The target is an ATP synthase F1 complex delta/epsilon subunit N-terminal domain-containing protein from Spirochaetota.

Target sequence: MNEFRLVISSCLQIVYEGNVNYCGITTPDGSLGIEAHHEPFFALLREKSEIILKSGSNTRTIQAASGFLSFNENSCLIAAEVL

Starting nanobody, the binder (both chains numbered sequentially): QVKLQESGGGLVQPGGSLRLSCASSVPIFTFNIVGWYRQAPGKQRELVAGIASGGTARYADSVKGRFTISRDDAKNTVFLQMNSLTTEDTAVYYCNAVSYADGEVNFYWGQGTQVTVSS

Co-folded model of the target and the binder:
Amino acid sequence: MNEFRLVISSCLQIVYEGNVNYCGITTPDGSLGIEAHHEPFFALLREKSEIILKSGSNTRTIQAASGFLSFNENSCLIAAEVL
Amino acid sequence: QVKLQESGGGLVQPGGSLRLSCASSVPIFTFNIVGWYRQAPGKQRELVAGIASGGTARYADSVKGRFTISRDDAKNTVFLQMNSLTTEDTAVYYCNAVSYADGEVNFYWGQGTQVTVSS
Repeated sequence: MNEFRLVISSCLQIVYEGNVNYCGITTPDGSLGIEAHHEPFFALLREKSEIILKSGSNTRTIQAASGFLSFNENSCLIAAEVL
Repeated sequence: QVKLQESGGGLVQPGGSLRLSCASSVPIFTFNIVGWYRQAPGKQRELVAGIASGGTARYADSVKGRFTISRDDAKNTVFLQMNSLTTEDTAVYYCNAVSYADGEVNFYWGQGTQVTVSS
């Protein structure tokens, strides 16, 4: 399957949890996209940036003030301050 | 159960250094991300630095090159070495840890340690 597990959490609650085929973020060094089976990865989200996620034909955008993204073992955890 | 305790804050002159510690009551390898945040009076909390379980570190632009985050798994402690401090670094510094296991996300926050940079 060309999907991976995505969890986006803010402080004390899950804002999003599901399987997606794409997650796009912006870091201080530029924008990047993550797809299934990406190598282990850890990134800082740029302040006041968008998290873009795609599941099938659906696209959703979540605004983040700050946060971290950790990808391991086909799972993505974003610990962010969501607006 | 899980407790994070910050220490190492204090008063320092501009250009000085401080080393903050975040001691954990549980092994820190159980956390996916450990981070440092800071909040100055009347301002929003801002992200400073983070370290992943694999040891990779990331820094906010405002502290890159001056601050270093590190971890000592044997001591269950994450450190923030702060060099070349300016008055803009004055804030309460908080340690945060995040774990994700078995479909659960857990967050842990310390109570904070005050850092004051003043002549």

Every structure and outcome here comes from computation, not from experiment.

## Step 1: position 58

Q: With lysine in place of Arg58, is the binder predicted to hold the target less or more avidly?

A: About equally, so the starting sequence remains the working design. In CDR2, arginine hydrogen-bonds to the backbone of the target's Phe42 and rests against Phe42 and Ala43. Lysine gives up the bond but also reaches Leu44. Both are long and positively charged, which may make them interchangeable.

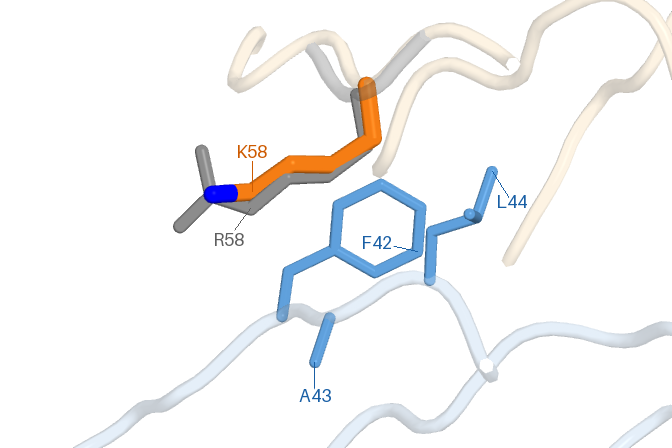
Lysine in place of Arg58 beside Phe42, Ala43 and Leu44, with the old side chain gray, the new one orange and target residues blue. Dashes in these pictures mark polar contacts in a single prediction; the description keeps to bonds found in a majority of the models.

## Step 2: positions 33, 100 and 107

Q: Could methionine in place of Ile33, phenylalanine in place of Tyr100 and asparagine in place of Phe107 weaken the interaction?

A: Unlikely; they are predicted to strengthen it greatly, and all enter the working design. In CDR1, flexible Met33 keeps isoleucine's contacts with the target's Phe42, Phe68 and Ser70 and extends to Leu69 and Leu77. In CDR3, Phe100 meets the target's Val7 and Leu77 as tyrosine did, while Asn107 largely gives up the ring's hold on Ser9, Cys11 and Leu12. The binder's Lys64 also gains a salt bridge to target Asp29. No single edit can claim the gain.

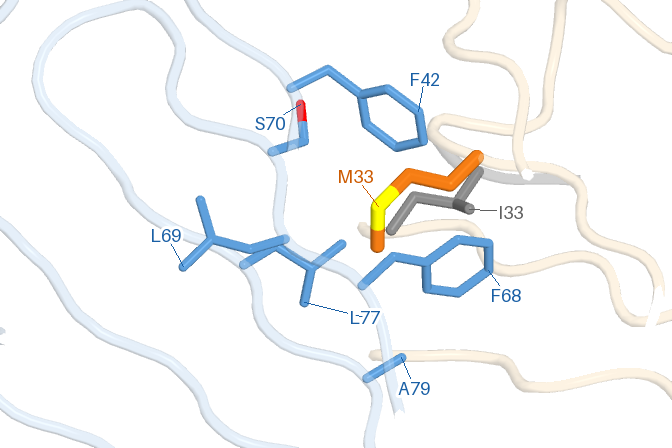
Methionine in place of Ile33, with target Phe42, Phe68, Leu69, Ser70 and Leu77.

## Step 3: position 107

Q: How does tryptophan in place of Asn107 stack up against the working design?

A: Ahead in predicted binding, and it is carried forward. Asparagine only brushes the target's Ser9, Leu12 and Ala79. Tryptophan lies across Ser9, Ser10, Cys11, Ala79 and Ala80, hydrogen-bonding to Ser9 and the Ser10 backbone. A broad ring with a polar group seems to suit this patch of small residues.

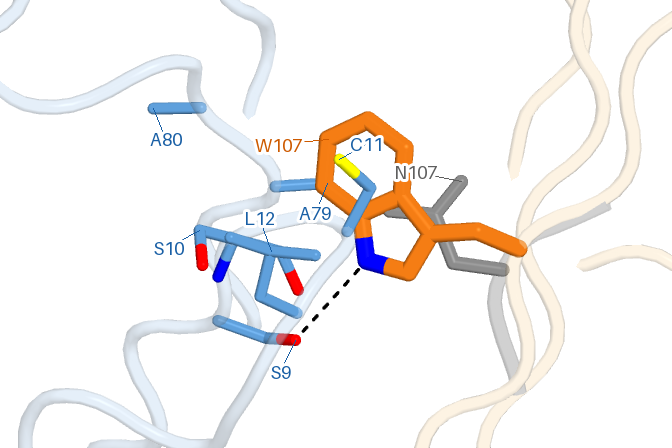
Tryptophan in place of Asn107, with target Ser9, Ser10, Cys11, Ala79 and Ala80.

## Step 4: position 59

Q: Is phenylalanine in place of Tyr59 harmful or helpful?

A: Neither, by prediction, and tyrosine stays. Either ring at this CDR2 position only grazes the target's Pro28 and Leu44, so the hydroxyl probably contributes little.

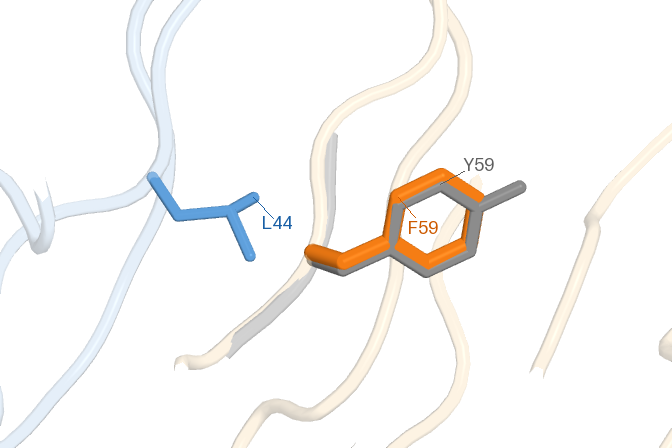
Phenylalanine in place of Tyr59, with target Leu44.

## Step 5: positions 32, 100 and 107

Q: Is binding predicted to strengthen with alanine in place of Asn32, tyrosine in place of Phe100 and asparagine in place of Trp107?

A: No, it appears weaker, and the edits are dropped. Ala32 in CDR1 nearly loses touch with the target's Leu77, while Tyr100 keeps Val7 and Leu77. Asn107 hydrogen-bonds to target Ser9 and the Cys11 backbone but lacks tryptophan's broad packing, a likely cost given step 3.

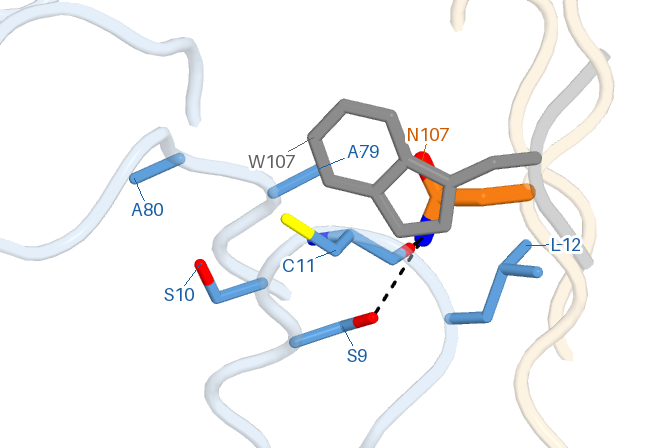
Asparagine in place of Trp107, with target Ser9, Ser10, Cys11 and Ala79.

## Step 6: positions 56, 59 and 98

Q: With asparagine in place of Thr56, phenylalanine in place of Tyr59 and leucine in place of Val98, is predicted binding less or more avid?

A: Far less avid, so none is kept. Asn56 in CDR2 sits more firmly against the target's Phe42, and Phe59 stays peripheral. Leu98 in CDR3 meets target Phe68 and Ala79 as valine did, but the binder's Met33 loses Leu69 and Ser70. Leucine's bulk may crowd this area, though the edit is not tested alone.

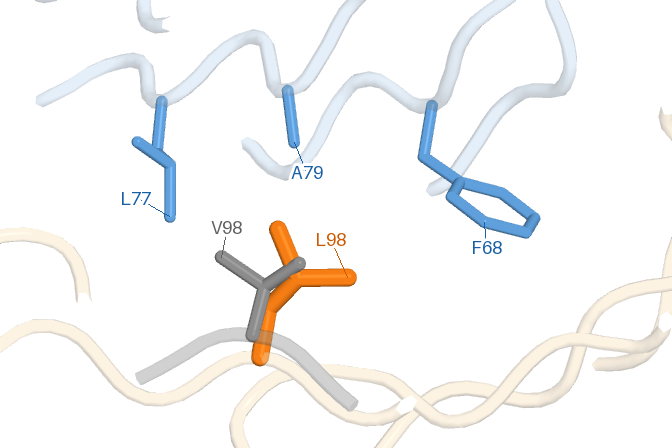
Leucine in place of Val98, with target Phe68, Leu77 and Ala79.

## Step 7: positions 59, 98 and 100

Q: Could tryptophan in place of Tyr59, alanine in place of Val98 and methionine in place of Phe100 weaken the interaction?

A: Yes, the prediction is weaker, and the working design stands. Trp59 remains marginal, and Met100 keeps the target's Val7 and Leu77. Short Ala98 no longer reaches target Ala79, while the binder's Met33 loses Leu69, Ser70 and Leu77. Looser hydrophobic packing is a plausible cause.

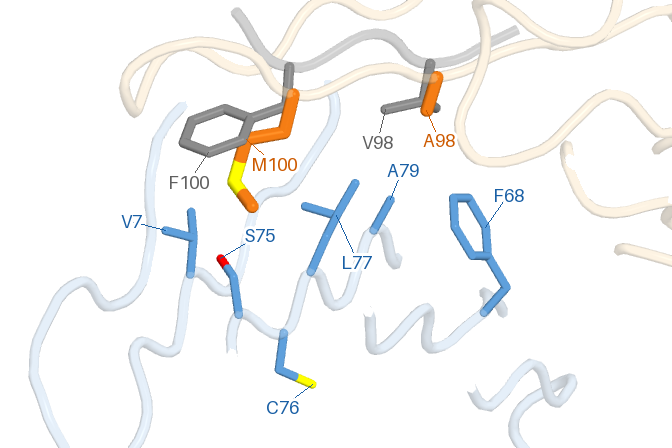
Methionine in place of Phe100 and alanine in place of Val98, with target Val7, Phe68, Leu77 and Ala79.

## Step 8: positions 100, 105 and 107

Q: How do tyrosine in place of Phe100, isoleucine in place of Val105 and asparagine in place of Trp107 compare with the working design?

A: They fall far behind in predicted binding and are discarded. Tyr100 adds a hydrogen bond to the target's Glu17, and Ile105 in CDR3 adds Ile14 to valine's Ser9 and Leu77. Asn107, however, contacts only target Leu12. The additions apparently cannot make up for the missing tryptophan.

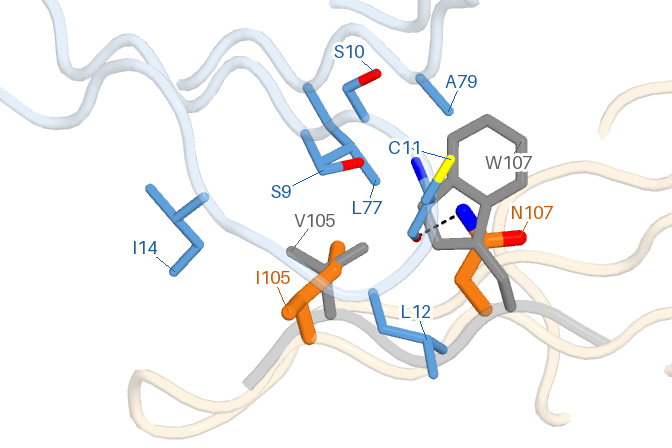
Asparagine in place of Trp107 and isoleucine in place of Val105, with target Ser9, Leu12, Ile14 and Leu77.

## Step 9: position 107

Q: Is aspartate in place of Trp107 harmful or helpful?

A: Harmful, according to the prediction, so tryptophan stays. Aspartate meets only the target's Leu12, forfeiting the hydrogen bonds and the spread from Ser9 to Ala80. A short, charged group seems unable to cover this uncharged patch.

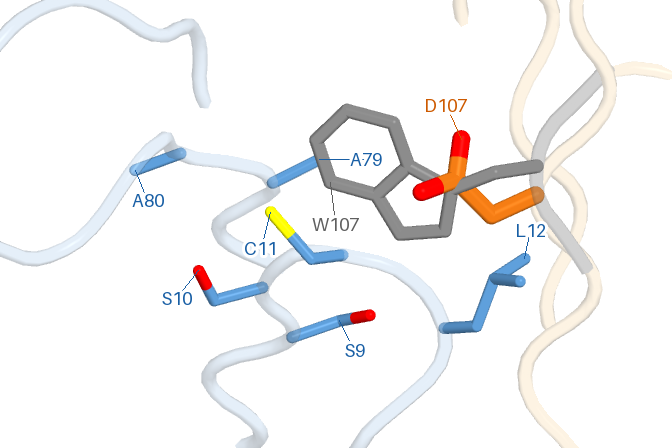
Aspartate in place of Trp107, with target Ser9, Ser10, Cys11 and Leu12.

## Step 10: position 107

Q: Is the variant with tyrosine in place of Trp107 predicted to bind more strongly?

A: No, more weakly, and it is set aside. Tyrosine hydrogen-bonds to the target's Ser9 and covers Ser10, Cys11 and Ala79, but misses Ala80. The binder's Met33 also slips from Leu69, Ser70 and Leu77. Tryptophan's larger ring may seat the whole interface better.

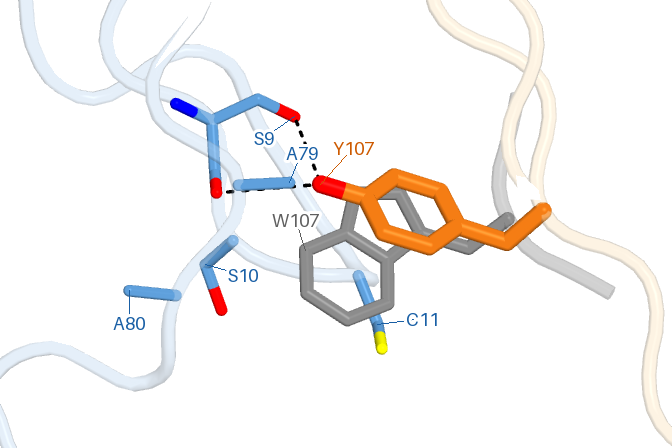
Tyrosine in place of Trp107, with target Ser9, Ser10, Cys11, Ala79 and Ala80.

## Step 11: positions 33, 100 and 107

Q: With isoleucine in place of Met33, tyrosine in place of Phe100 and asparagine in place of Trp107, is predicted binding less or more avid?

A: Much less avid, and the working design is unchanged. Ile33 falls short of the target's Leu69 and Leu77, Asn107 holds only Cys11, and the salt bridge to Asp29 disappears. Tyr100 gains hydrogen bonds to target Arg5 and Glu17, but these seem a poor trade for the lost packing.

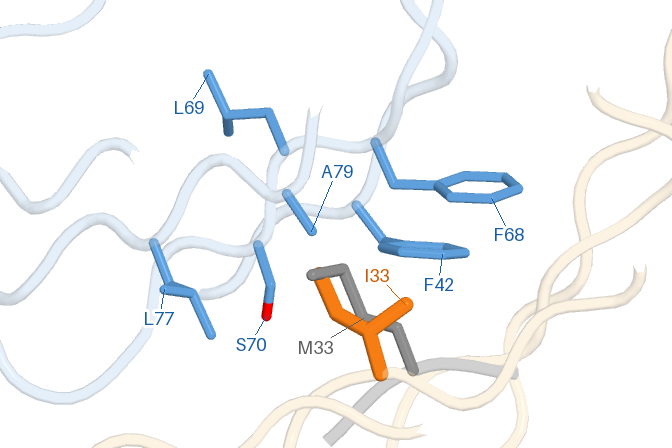
Isoleucine in place of Met33, with target Phe42, Phe68, Leu69, Ser70 and Leu77.

## Step 12: position 35

Q: Could proline in place of Gly35 weaken the interaction?

A: Yes, severely in the prediction, so glycine stays. This CDR1 glycine lies just within reach of the target's Phe68. Proline presses against that ring, and the binder's Met33 shifts from Leu69 and Ser70 toward Ala79. There may be no room for a side chain, and proline also constrains the backbone.

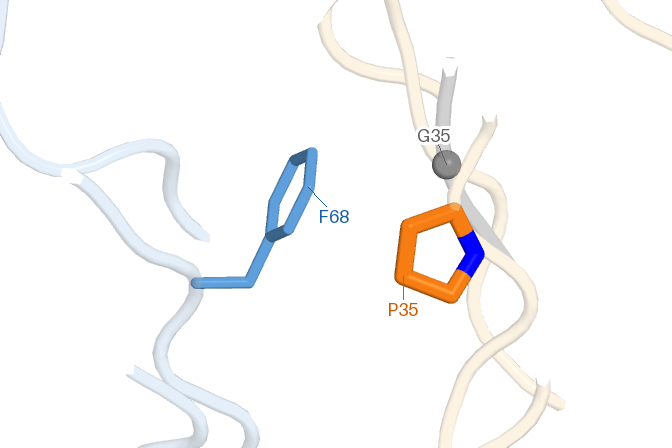
Proline in place of Gly35, with target Phe68.

## Step 13: positions 51, 103 and 105

Q: Where do glutamate in place of Ile51 and tyrosines in place of Gly103 and Val105 stand against the working design?

A: Behind it in predicted binding, and they are not kept. Glu51 in CDR2, like isoleucine, only skims the target's Phe42. Tyr103 in CDR3 finds no stable partner, where glycine grazed Ile14. Tyr105 adds target Val7 and Ile14, but the binder's Phe100 loses Val7, so the rings may compete for space.

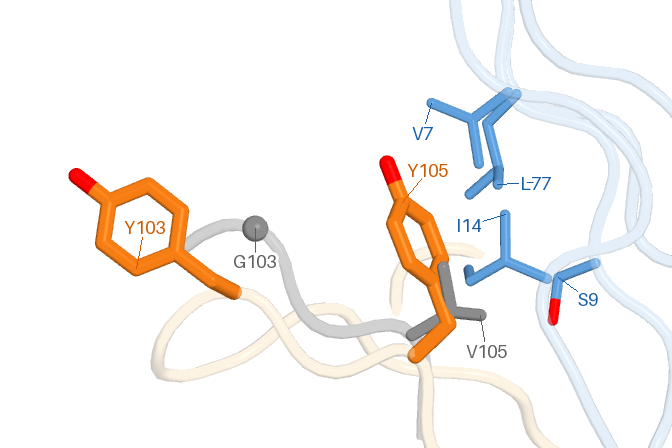
Tyrosines in place of Val105 and Gly103, with target Val7, Ser9, Ile14 and Leu77.

## Step 14: position 50

Q: Is isoleucine in place of Gly50 harmful or helpful?

A: It is predicted to be very harmful, so glycine stays. In CDR2, glycine lightly borders the target's Phe42, Leu44 and Phe68. Isoleucine presses on them, but the binder's Asn32 and Met33 lose Leu77, and Met33 also loses Leu69. The branched side chain probably wedges the surfaces apart.

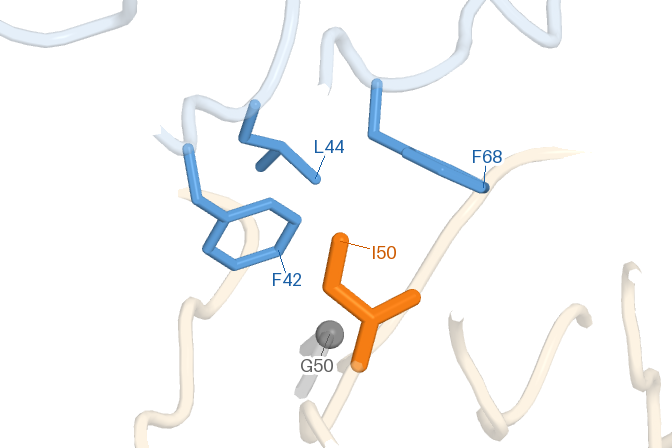
Isoleucine in place of Gly50, with target Phe42, Leu44 and Phe68.

## Step 15: position 58

Q: In the current working design, is lysine in place of Arg58 predicted to strengthen binding?

A: No, it appears comparable, and arginine stays. Lysine keeps contact with the target's Phe42 but loses Leu44 and the backbone hydrogen bond. As in step 1, that bond seems dispensable.

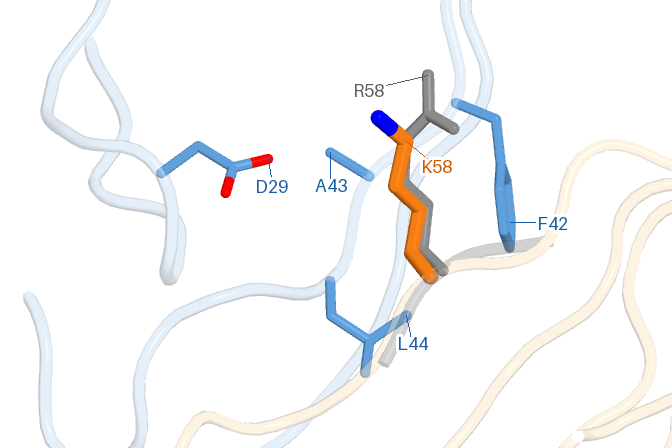
Lysine in place of Arg58, with target Asp29, Phe42, Ala43 and Leu44.

## Step 16: positions 33, 52 and 59

Q: With phenylalanines in place of Met33 and Ala52, and leucine in place of Tyr59, is predicted binding less or more avid?

A: About equally avid, so the edits are not adopted. Phe33 contacts only the target's Leu44 and Phe68. Phe52 in CDR2, however, extends beyond alanine's Phe42 contact to Ala43, Phe68 and Ser70, perhaps covering ground that methionine leaves. Leu59 stays peripheral.

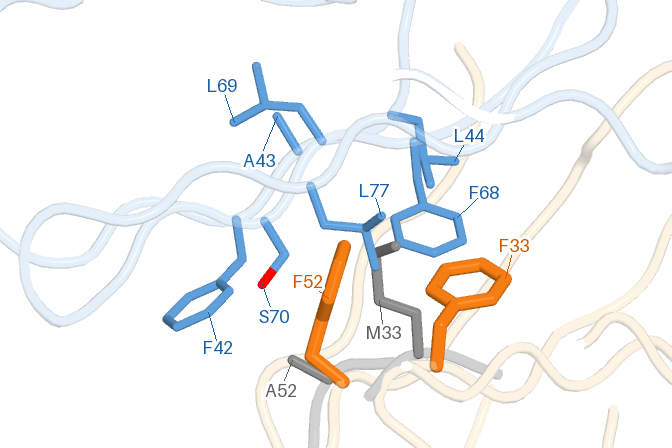
Phenylalanines in place of Met33 and Ala52, with target Phe42, Ala43, Leu44, Phe68 and Ser70.

## Step 17: position 58

Q: Could leucine in place of Arg58 weaken the interaction?

A: Yes, it is expected to weaken it greatly, and arginine stays. Leucine rests on the target's Phe42, Ala43 and Leu44 without the hydrogen bond, and the binder's Met33 loses Leu69, Ser70 and Leu77. Since lysine also lacks that bond, length or positive charge is more likely what matters.

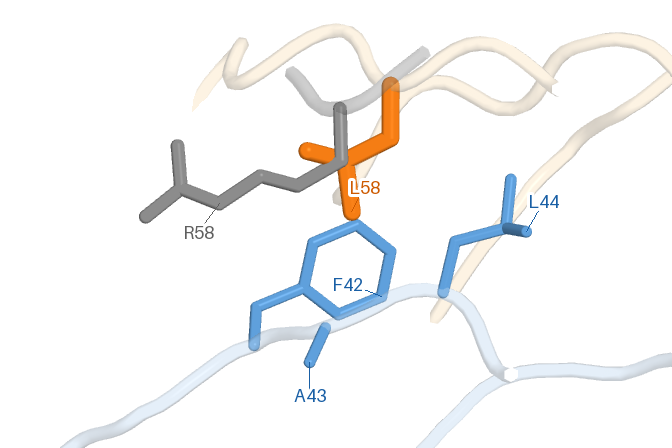
Leucine in place of Arg58, with target Phe42, Ala43 and Leu44.

## Step 18: position 51

Q: How does alanine in place of Ile51 stack up against the working design?

A: Roughly level in predicted binding, and isoleucine stays. Both make only glancing contact with the target's Phe42, so shortening this side chain changes little at the interface.

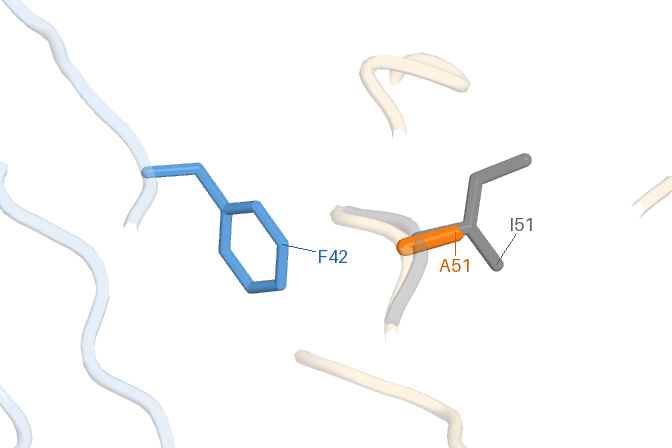
Alanine in place of Ile51, with target Phe42.

## Step 19: position 35

Q: Is phenylalanine in place of Gly35 harmful or helpful?

A: Very harmful, by prediction, and it is dropped. The variant cannot be placed reliably on the target, so its contacts are unknown. Together with the proline result, this suggests little spare room beside the target's Phe68.

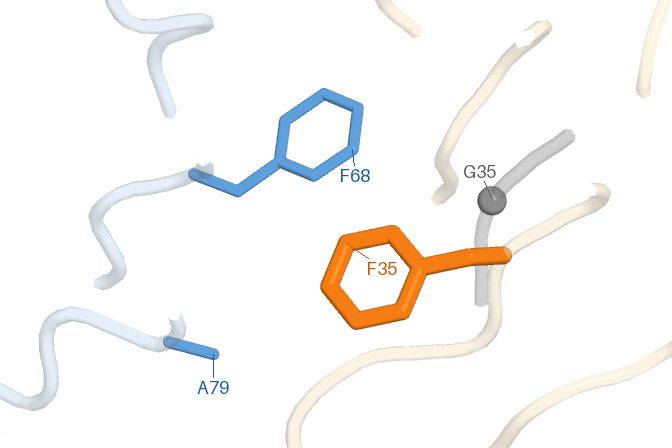
Phenylalanine in place of Gly35, with target Phe68 and Ala79.

## What the predictions favor

The best design comes from step 3, with methionine in place of Ile33, phenylalanine in place of Tyr100 and tryptophan in place of Phe107. It is predicted to bind far better than the start, through a confidently modelled interface.

Final sequence: QVKLQESGGGLVQPGGSLRLSCASSVPIFTFNMVGWYRQAPGKQRELVAGIASGGTARYADSVKGRFTISRDDAKNTVFLQMNSLTTEDTAVYYCNAVSFADGEVNWYWGQGTQVTVSS

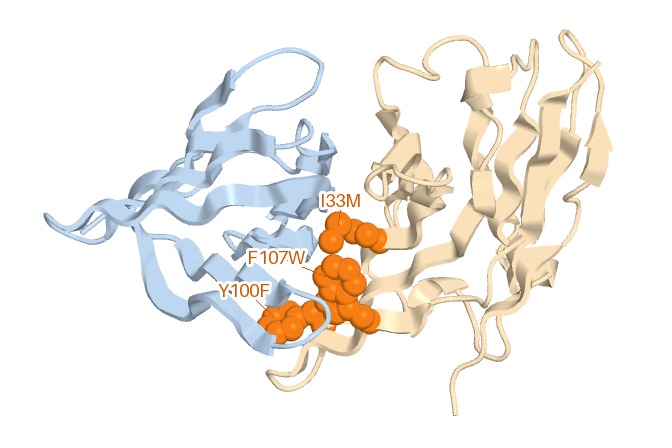
The final complex, with the target pale blue, the binder pale orange and side chains that differ from the start as orange spheres.

The predictions favor close hydrophobic coverage of the target's Phe42, Leu44, Phe68 and Leu77. The binder's Met33 spans much of this face, supported by framework Leu47, although paired phenylalanines at 33 and 52 do about as well. Binder position 107 prefers tryptophan, which covers Ser9 to Cys11, Ala79 and Ala80 while hydrogen-bonding. Position 58 wants long, positive arginine or lysine beside target Phe42. Phe100 and the compact Val98 and Val105 complete the packing, though their separate roles are untested, and Lys64 pairs with target Asp29.

Binder positions 51 and 59 tolerate the single edits tried. The predictions argue against bulk at Gly35 or Gly50, leucine at 58, and asparagine, aspartate or tyrosine at 107. New contacts tend not to pay when they pull Met33 off the target's Leu69, Ser70 or Leu77.